Designing a nanobody against a CARD domain-containing protein

The starting design is a nanobody (VHH) that sets all three of its complementarity-determining regions (CDRs) against a mostly helical face of a CARD domain-containing protein from Astyanax mexicanus. The target sequence may represent just one domain of that protein.

Target: MCEPCLRSLRQRRVSLVDKLERHIDSLVDLLVAKNVFTRDDREEILYEKGPRGKVRKVLDILECKGEEAARIFISASSQLKESDSKTIDQAPKQTTGGLTK

Starting binder: QVQLAETGGGLVQPGGARTLSCAASESLSSLVEVGWYRQAPGKPRELVAEIFSNGFARYGDSLKGRFTISRDNAANTVNLQMNNLAPEDTALYYCNAERFAGSRLLSYWGQGTQVTVSS

In silico complex, binder last:
């Protein structure tokens, strides 16, 4: 009832994996630097074989850390402006100059 | 390259108040967090307060609610209001900011401003 940030993370889990996989290493660096995650948490995440698995592990650990940790995570993740995960996955411009102004 | 400039230090009497200000060379909206740290002679640097991009603030354990961190987006500064100052608050106070750059986290520090509390 009283954990809106954790609830939001649970509800958005699938989309968060897609959005954050290319940024997960820097997010983990921040969470460790801010003492939200321990060194042991970082090692557990690094054991994951790929970035999508790392995001899932991060979300699982946040469940154990509580609402304040989730709030910090949500704030930090909202500052990710560049993503190779293609926030707009568009085909190249089609047709030769079929684009008129 | 974020440059941080601290102002507001100086000599203050016990029980007094002081506001420190950290001006950033880039918009605060591009920073994941901005914080104040302090280092007294012979002691490790410690967190005083930090504020995240969503406005969430955290404070160091020893401060007893005497300090308040806030953002001034119009001035592009992060301010630390310090009340009821005591000699143990004497320290060099540093501004810190962090931002994401692709897959990296970049950290920036100011040069510090001295606060000295003496009777």

Residues are numbered sequentially along each chain, not by an antibody scheme. Every structure and change in binding described here is a computed prediction, with no measurement behind it.

In the binder's CDR3, F100 nestles among target residues S26, L27, L30, A76, Q79 and L80, while L105 rests on target D29 and L30. Binder V32, in CDR1, meets target L30, A76 and Q79. In CDR2, S53 and N54 hydrogen-bond to target S75, and F52, F56 and R58 gather around target I72. The binder's glutamates E33, E50 and E98 each form a salt bridge with target K34. This design is the first incumbent, meaning the best so far, against which a variant is judged.

What does N54H, in CDR2, do? Predicted affinity is about the same. Histidine still leans on target S75 but gives up the asparagine's hydrogen bonds to it. It bonds to target S78 instead, and the backbone of binder S29 picks up a hydrogen bond to target Q79. The gains and losses appear to cancel, and the incumbent stays.

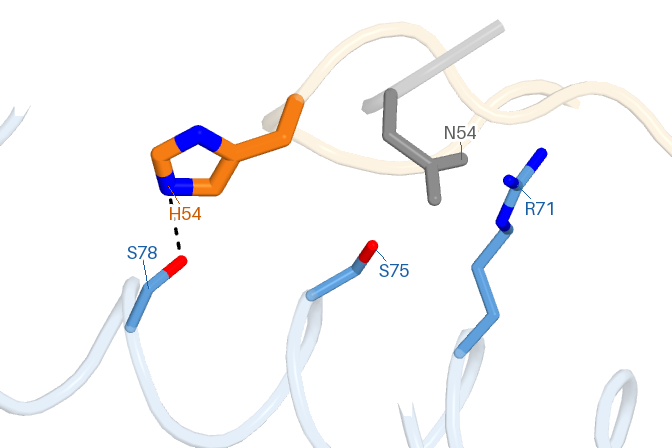
N54H is shown with the old side chain in gray, the new one in orange and target R71, S75 and S78 in blue. These views use one predicted model apiece and draw its polar contacts as dashes; the discussion ignores those that don't recur across predictions.

How does S29N, in CDR1, fare? It ranks level with the incumbent and is not kept. The serine only grazes target Q79, whereas the asparagine hydrogen-bonds to it through its backbone. That bond does not use the new amide side chain, which may be why the mutation adds so little.

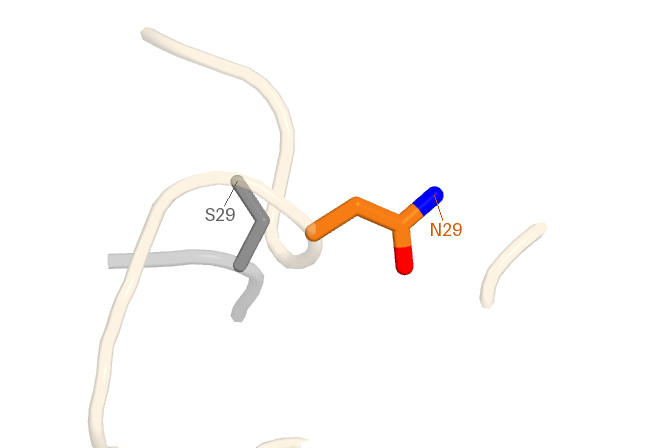
S29N is shown with no target residue near enough to be drawn.

What happens when S30Y puts an aromatic ring into CDR1? The mutation is predicted to be tolerated, without benefit. Serine and tyrosine alike merely brush target Q79. A large ring generally helps when it has a surface to bury itself against, and this one seems to find none, so serine stays.

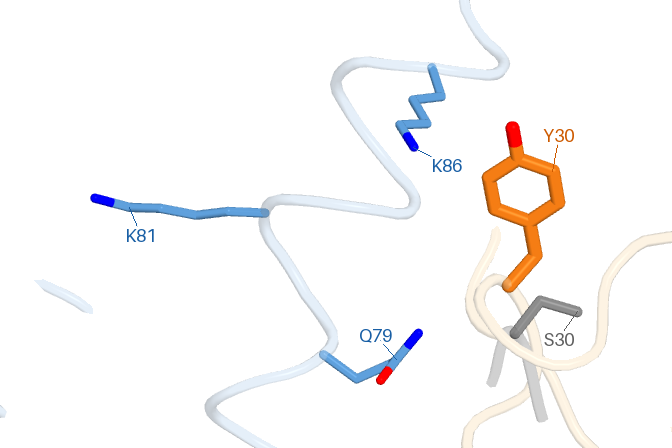
S30Y is shown with target Q79, K81 and K86.

Does A57T, in CDR2, change the ranking? It leaves it essentially where it was. Neither alanine nor threonine keeps up a contact with the target, so the added hydroxyl and methyl groups have no evident partner. The starting design remains the incumbent.

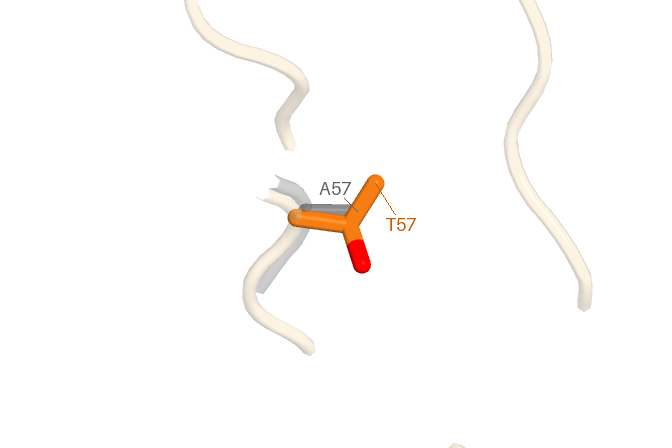
A57T appears alone, as no target residue lies close enough to be drawn.

What follows from E50Q, in CDR2? Predicted affinity decreases sharply. The glutamate forms a salt bridge with target K34, and with glutamine the binder can no longer be placed reliably on the target. The two side chains are nearly the same size, so loss of the negative charge is the likely cause. E50 is retained.

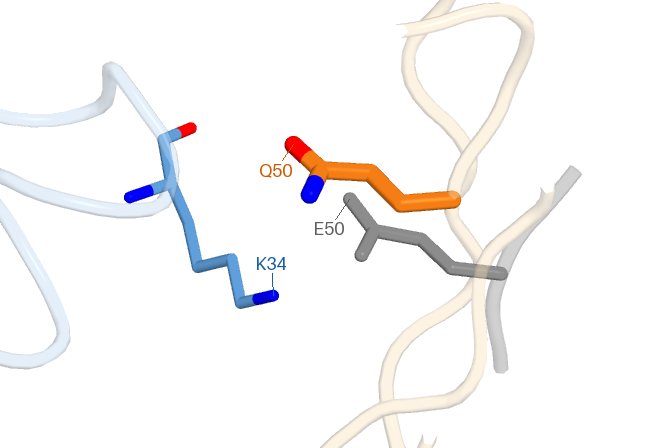
E50Q is shown with target K34.

How does the design respond to F100N, in CDR3? It comes out far behind in the prediction. Phenylalanine fills a largely nonpolar hollow that includes target L27, L30, A76 and L80, while the variant has no dependable binding arrangement. A small, polar asparagine probably leaves that surface uncovered and is costly to remove from water. The mutation is dropped.

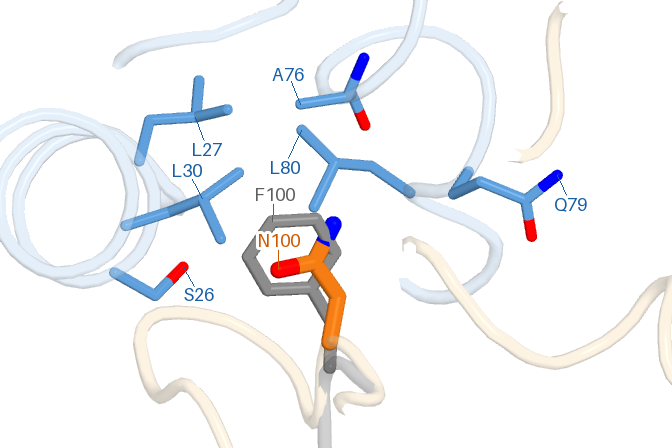
F100N is laid onto the earlier design's pose, among target S26, L27, L30, A76, Q79 and L80.

What is the effect of G102A, further along CDR3? The variant ranks about even with the incumbent. Glycine makes only glancing contact with target H23 and S26, and alanine makes no consistent contact. The loop seems to accept a methyl group without putting it to use, and glycine stays.

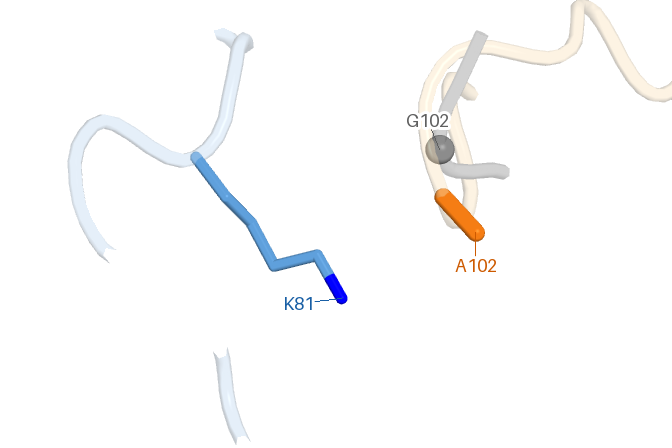
G102A is shown with target K81.

Where does F100H, which exchanges one CDR3 ring for another, rank? It ranks far worse and is discarded. The phenylalanine's fit against the target's leucines gives way to a complex too uncertain to read contacts from. Histidine is aromatic but smaller and more polar, which suggests that a flat ring alone does not satisfy this site.

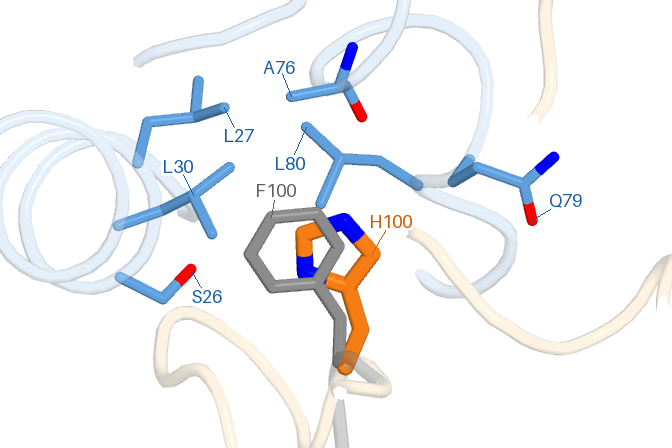
F100H is overlaid on the earlier design's pose, with target S26, L27, L30, A76, Q79 and L80.

What does N54D do in CDR2? Predicted affinity increases. Aspartate keeps the asparagine's packing and backbone hydrogen bond with target S75, and trades the side-chain hydrogen bond for a salt bridge with target R71. Binder F52 also comes to rest on target K34. Aspartate has nearly the shape of asparagine, so the gain plausibly comes from setting a negative charge beside the arginine, something histidine at this position cannot do. N54D becomes the incumbent.

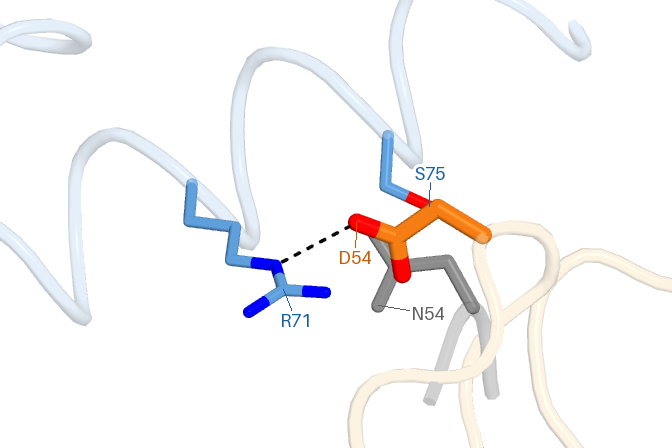
N54D is shown with target R71 and S75.

With D54 in place, how does F100W fare in CDR3? It is predicted to be severely damaging. Phenylalanine sits in the hollow around target L27, L30 and L80, but the tryptophan variant yields no trustworthy placement. Tryptophan is amply hydrophobic, so its larger ring system is probably too bulky or a poor match in shape. Taken with asparagine and histidine, this points to a site that selects for both size and nonpolar character. F100 stays.

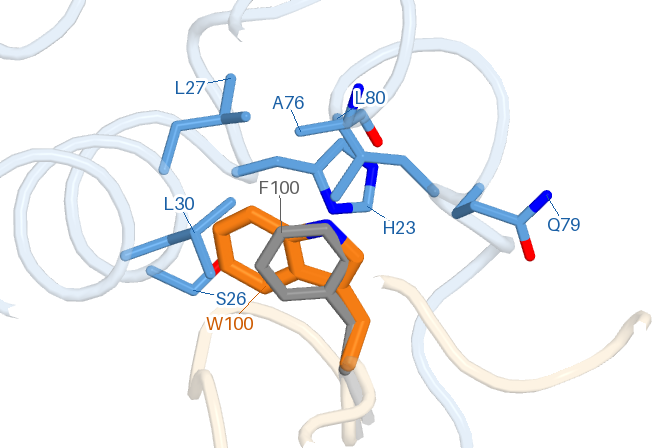
F100W is laid onto the earlier design's pose, with target H23, S26, L27, L30, A76, Q79 and L80.

What happens when E33V removes a charge from CDR1? The variant comes out ahead in the prediction. Valine still lies against target K34 but cannot form the glutamate's salt bridge. The lysine's other partners rearrange: binder Y37, in the framework, now hydrogen-bonds to it and binder E50 presses against it. Binder F52 and E98 lose their packing on the lysine, and E98 also draws away from target L30.

One reading is that a cluster of glutamates is more charge than a single lysine can offset, so removing one eases repulsion and the cost of shedding water. E33V/N54D is the new incumbent.

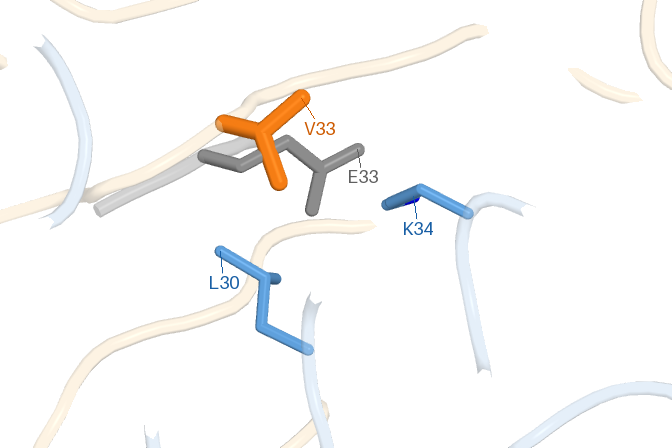
E33V is shown with target L30 and K34.

How does E98Y, in CDR3, compare? Predicted affinity increases greatly. In the incumbent, the glutamate hardly reaches target L30 and K34, whereas tyrosine lies against both and against target A33. A broad ring suits the nonpolar surface offered by leucine, alanine and the stem of a lysine, which probably explains much of the gain.

The binder also shifts on the target. Its F52 moves from target I72 to S75 and A76, and its F56 gains contact with target S75. Binder V33 leaves target K34, and binder S53 loses a hydrogen bond to target S75. This resettling may contribute as well. E33V/N54D/E98Y takes over as the incumbent.

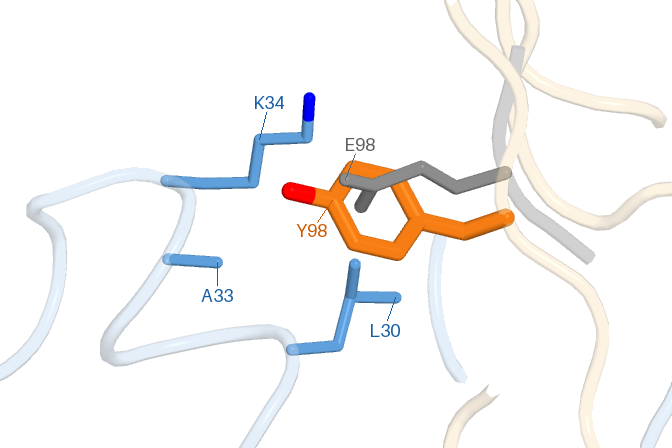
E98Y is shown with target L30, A33 and K34.

What does E50Q do in CDR2 now that V33 and Y98 are present? It ranks far worse here too. Glutamate both lies against target K34 and pairs with its charge, while glutamine scarcely meets it. The binder shifts, undoing the recent contact changes at its V33, F52, S53 and F56. The glutamates around this lysine are evidently not interchangeable, and E50 seems to supply the charge that matters. It is kept.

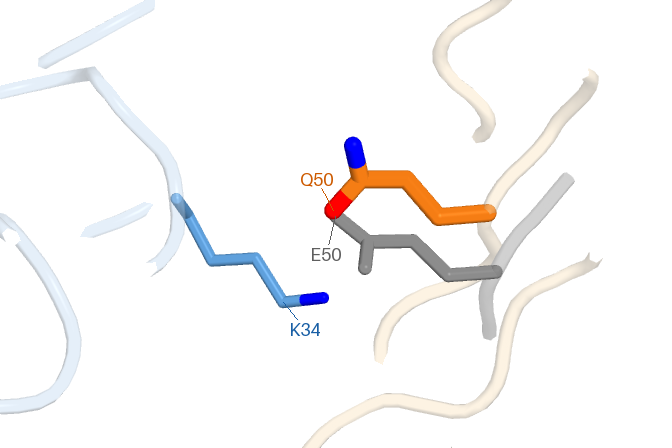
E50Q is shown beside target K34.

What comes of S103T, in CDR3? Predicted affinity holds about steady. Serine shares a backbone-to-backbone hydrogen bond with target S26, whereas threonine only skims target R22, D25 and S26. The incumbent's hydrogen bond from the backbone of G102 to target S26 disappears as well. These bonds appear to contribute little, perhaps because water can replace them, and the incumbent stands.

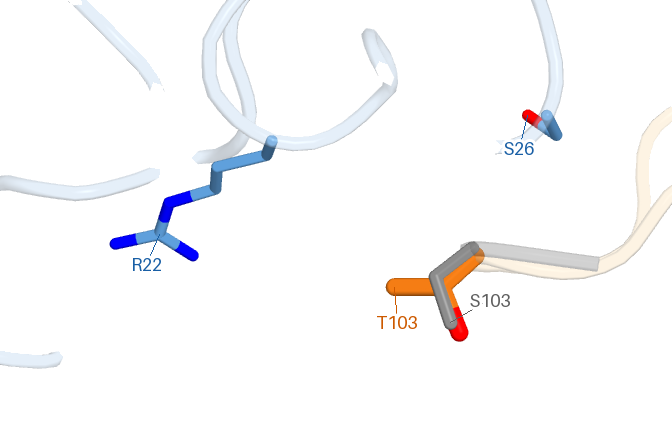
S103T is shown with target R22 and S26.

How about S103Y, a much larger side chain at the same position? It is predicted to be tolerated but brings no advantage. Tyrosine makes only faint contact with target S26, and the backbone hydrogen bonds from binder positions 102 and 103 to that residue are again lost. The ring seems neither to obstruct the interface nor to join it, and it is not carried forward.

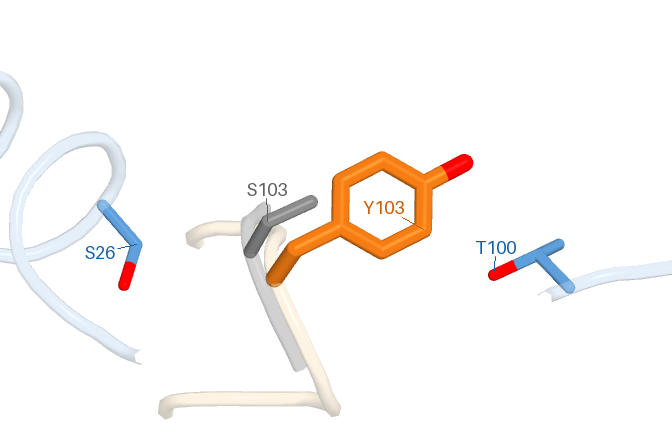
S103Y is shown with target S26 and T100.

Does R104K, in CDR3, make a difference? The variant comes out neither ahead nor behind in the prediction. Arginine and lysine both sit at the fringe of the interface, just touching target S26. The charge is preserved and the contacts are unchanged, which fits the flat outcome. R104 stays.

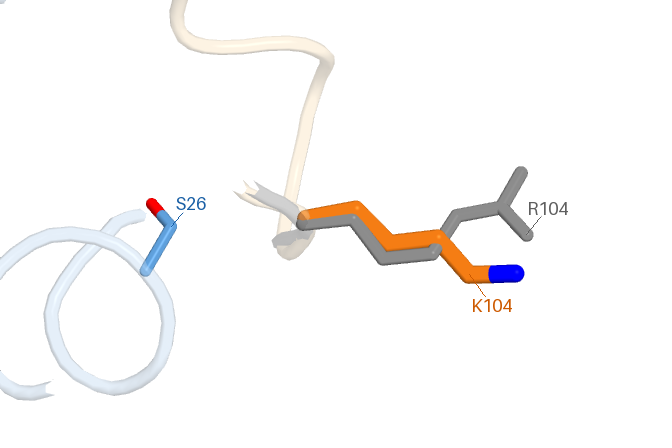
R104K is shown with target S26.

What happens when S103R adds a positive charge to CDR3? It ranks about the same as the incumbent and is not adopted. Arginine forms a salt bridge with target D25 in place of the serine's backbone hydrogen bond with target S26. An ion pair at the edge of an interface may barely repay the cost of holding a long side chain still. Along with threonine and tyrosine, this suggests a permissive position.

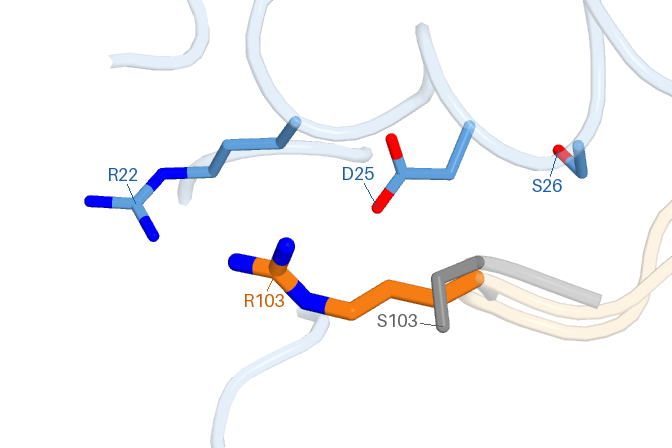
S103R is shown with the old binder laid onto the new pose, near target R22, D25 and S26.

The best design overall is E33V/N54D/E98Y. It ranks far better than the starting design, and its interface is predicted with confidence.

Final binder: QVQLAETGGGLVQPGGARTLSCAASESLSSLVVVGWYRQAPGKPRELVAEIFSDGFARYGDSLKGRFTISRDNAANTVNLQMNNLAPEDTALYYCNAYRFAGSRLLSYWGQGTQVTVSS

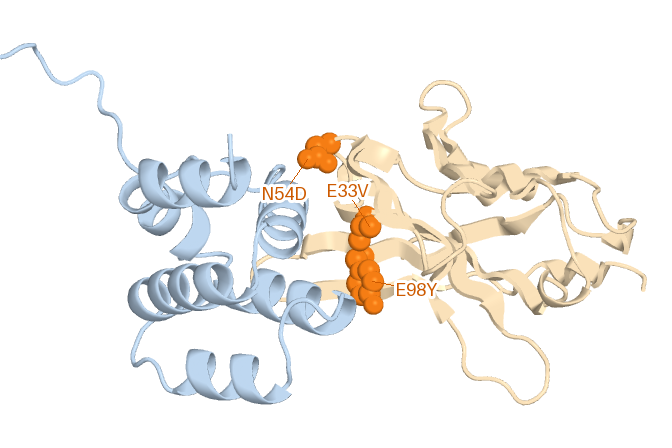
The whole final complex is shown with the target in pale blue, the binder in pale orange and the side chains that differ from the start as orange spheres.

Against this target, the predictions favor well-fitted nonpolar contact around target L30, supported by a few well-placed charges. Binder position 100 calls for phenylalanine, which sits among target S26, L27, L30 and L80. Position 98 does much better with tyrosine than with glutamate, covering target L30, A33 and K34. Position 50 needs its negative charge for target K34, and position 54 benefits from an aspartate that reaches target R71. Valine is preferred to glutamate at position 33. Binder V32, Y37, F52, S53, F56, R58 and L105 also line the modelled interface, though no variant tests them.

The predictions argue against neutralizing binder E50, crowding target K34 with further acidic residues, or replacing binder F100 with something more polar or bulkier. The mutations tried at binder positions 29, 30, 57, 102, 103 and 104 make little difference. A new hydrogen bond or salt bridge does not by itself raise predicted affinity: its value seems to depend on where it sits and what is given up to make it.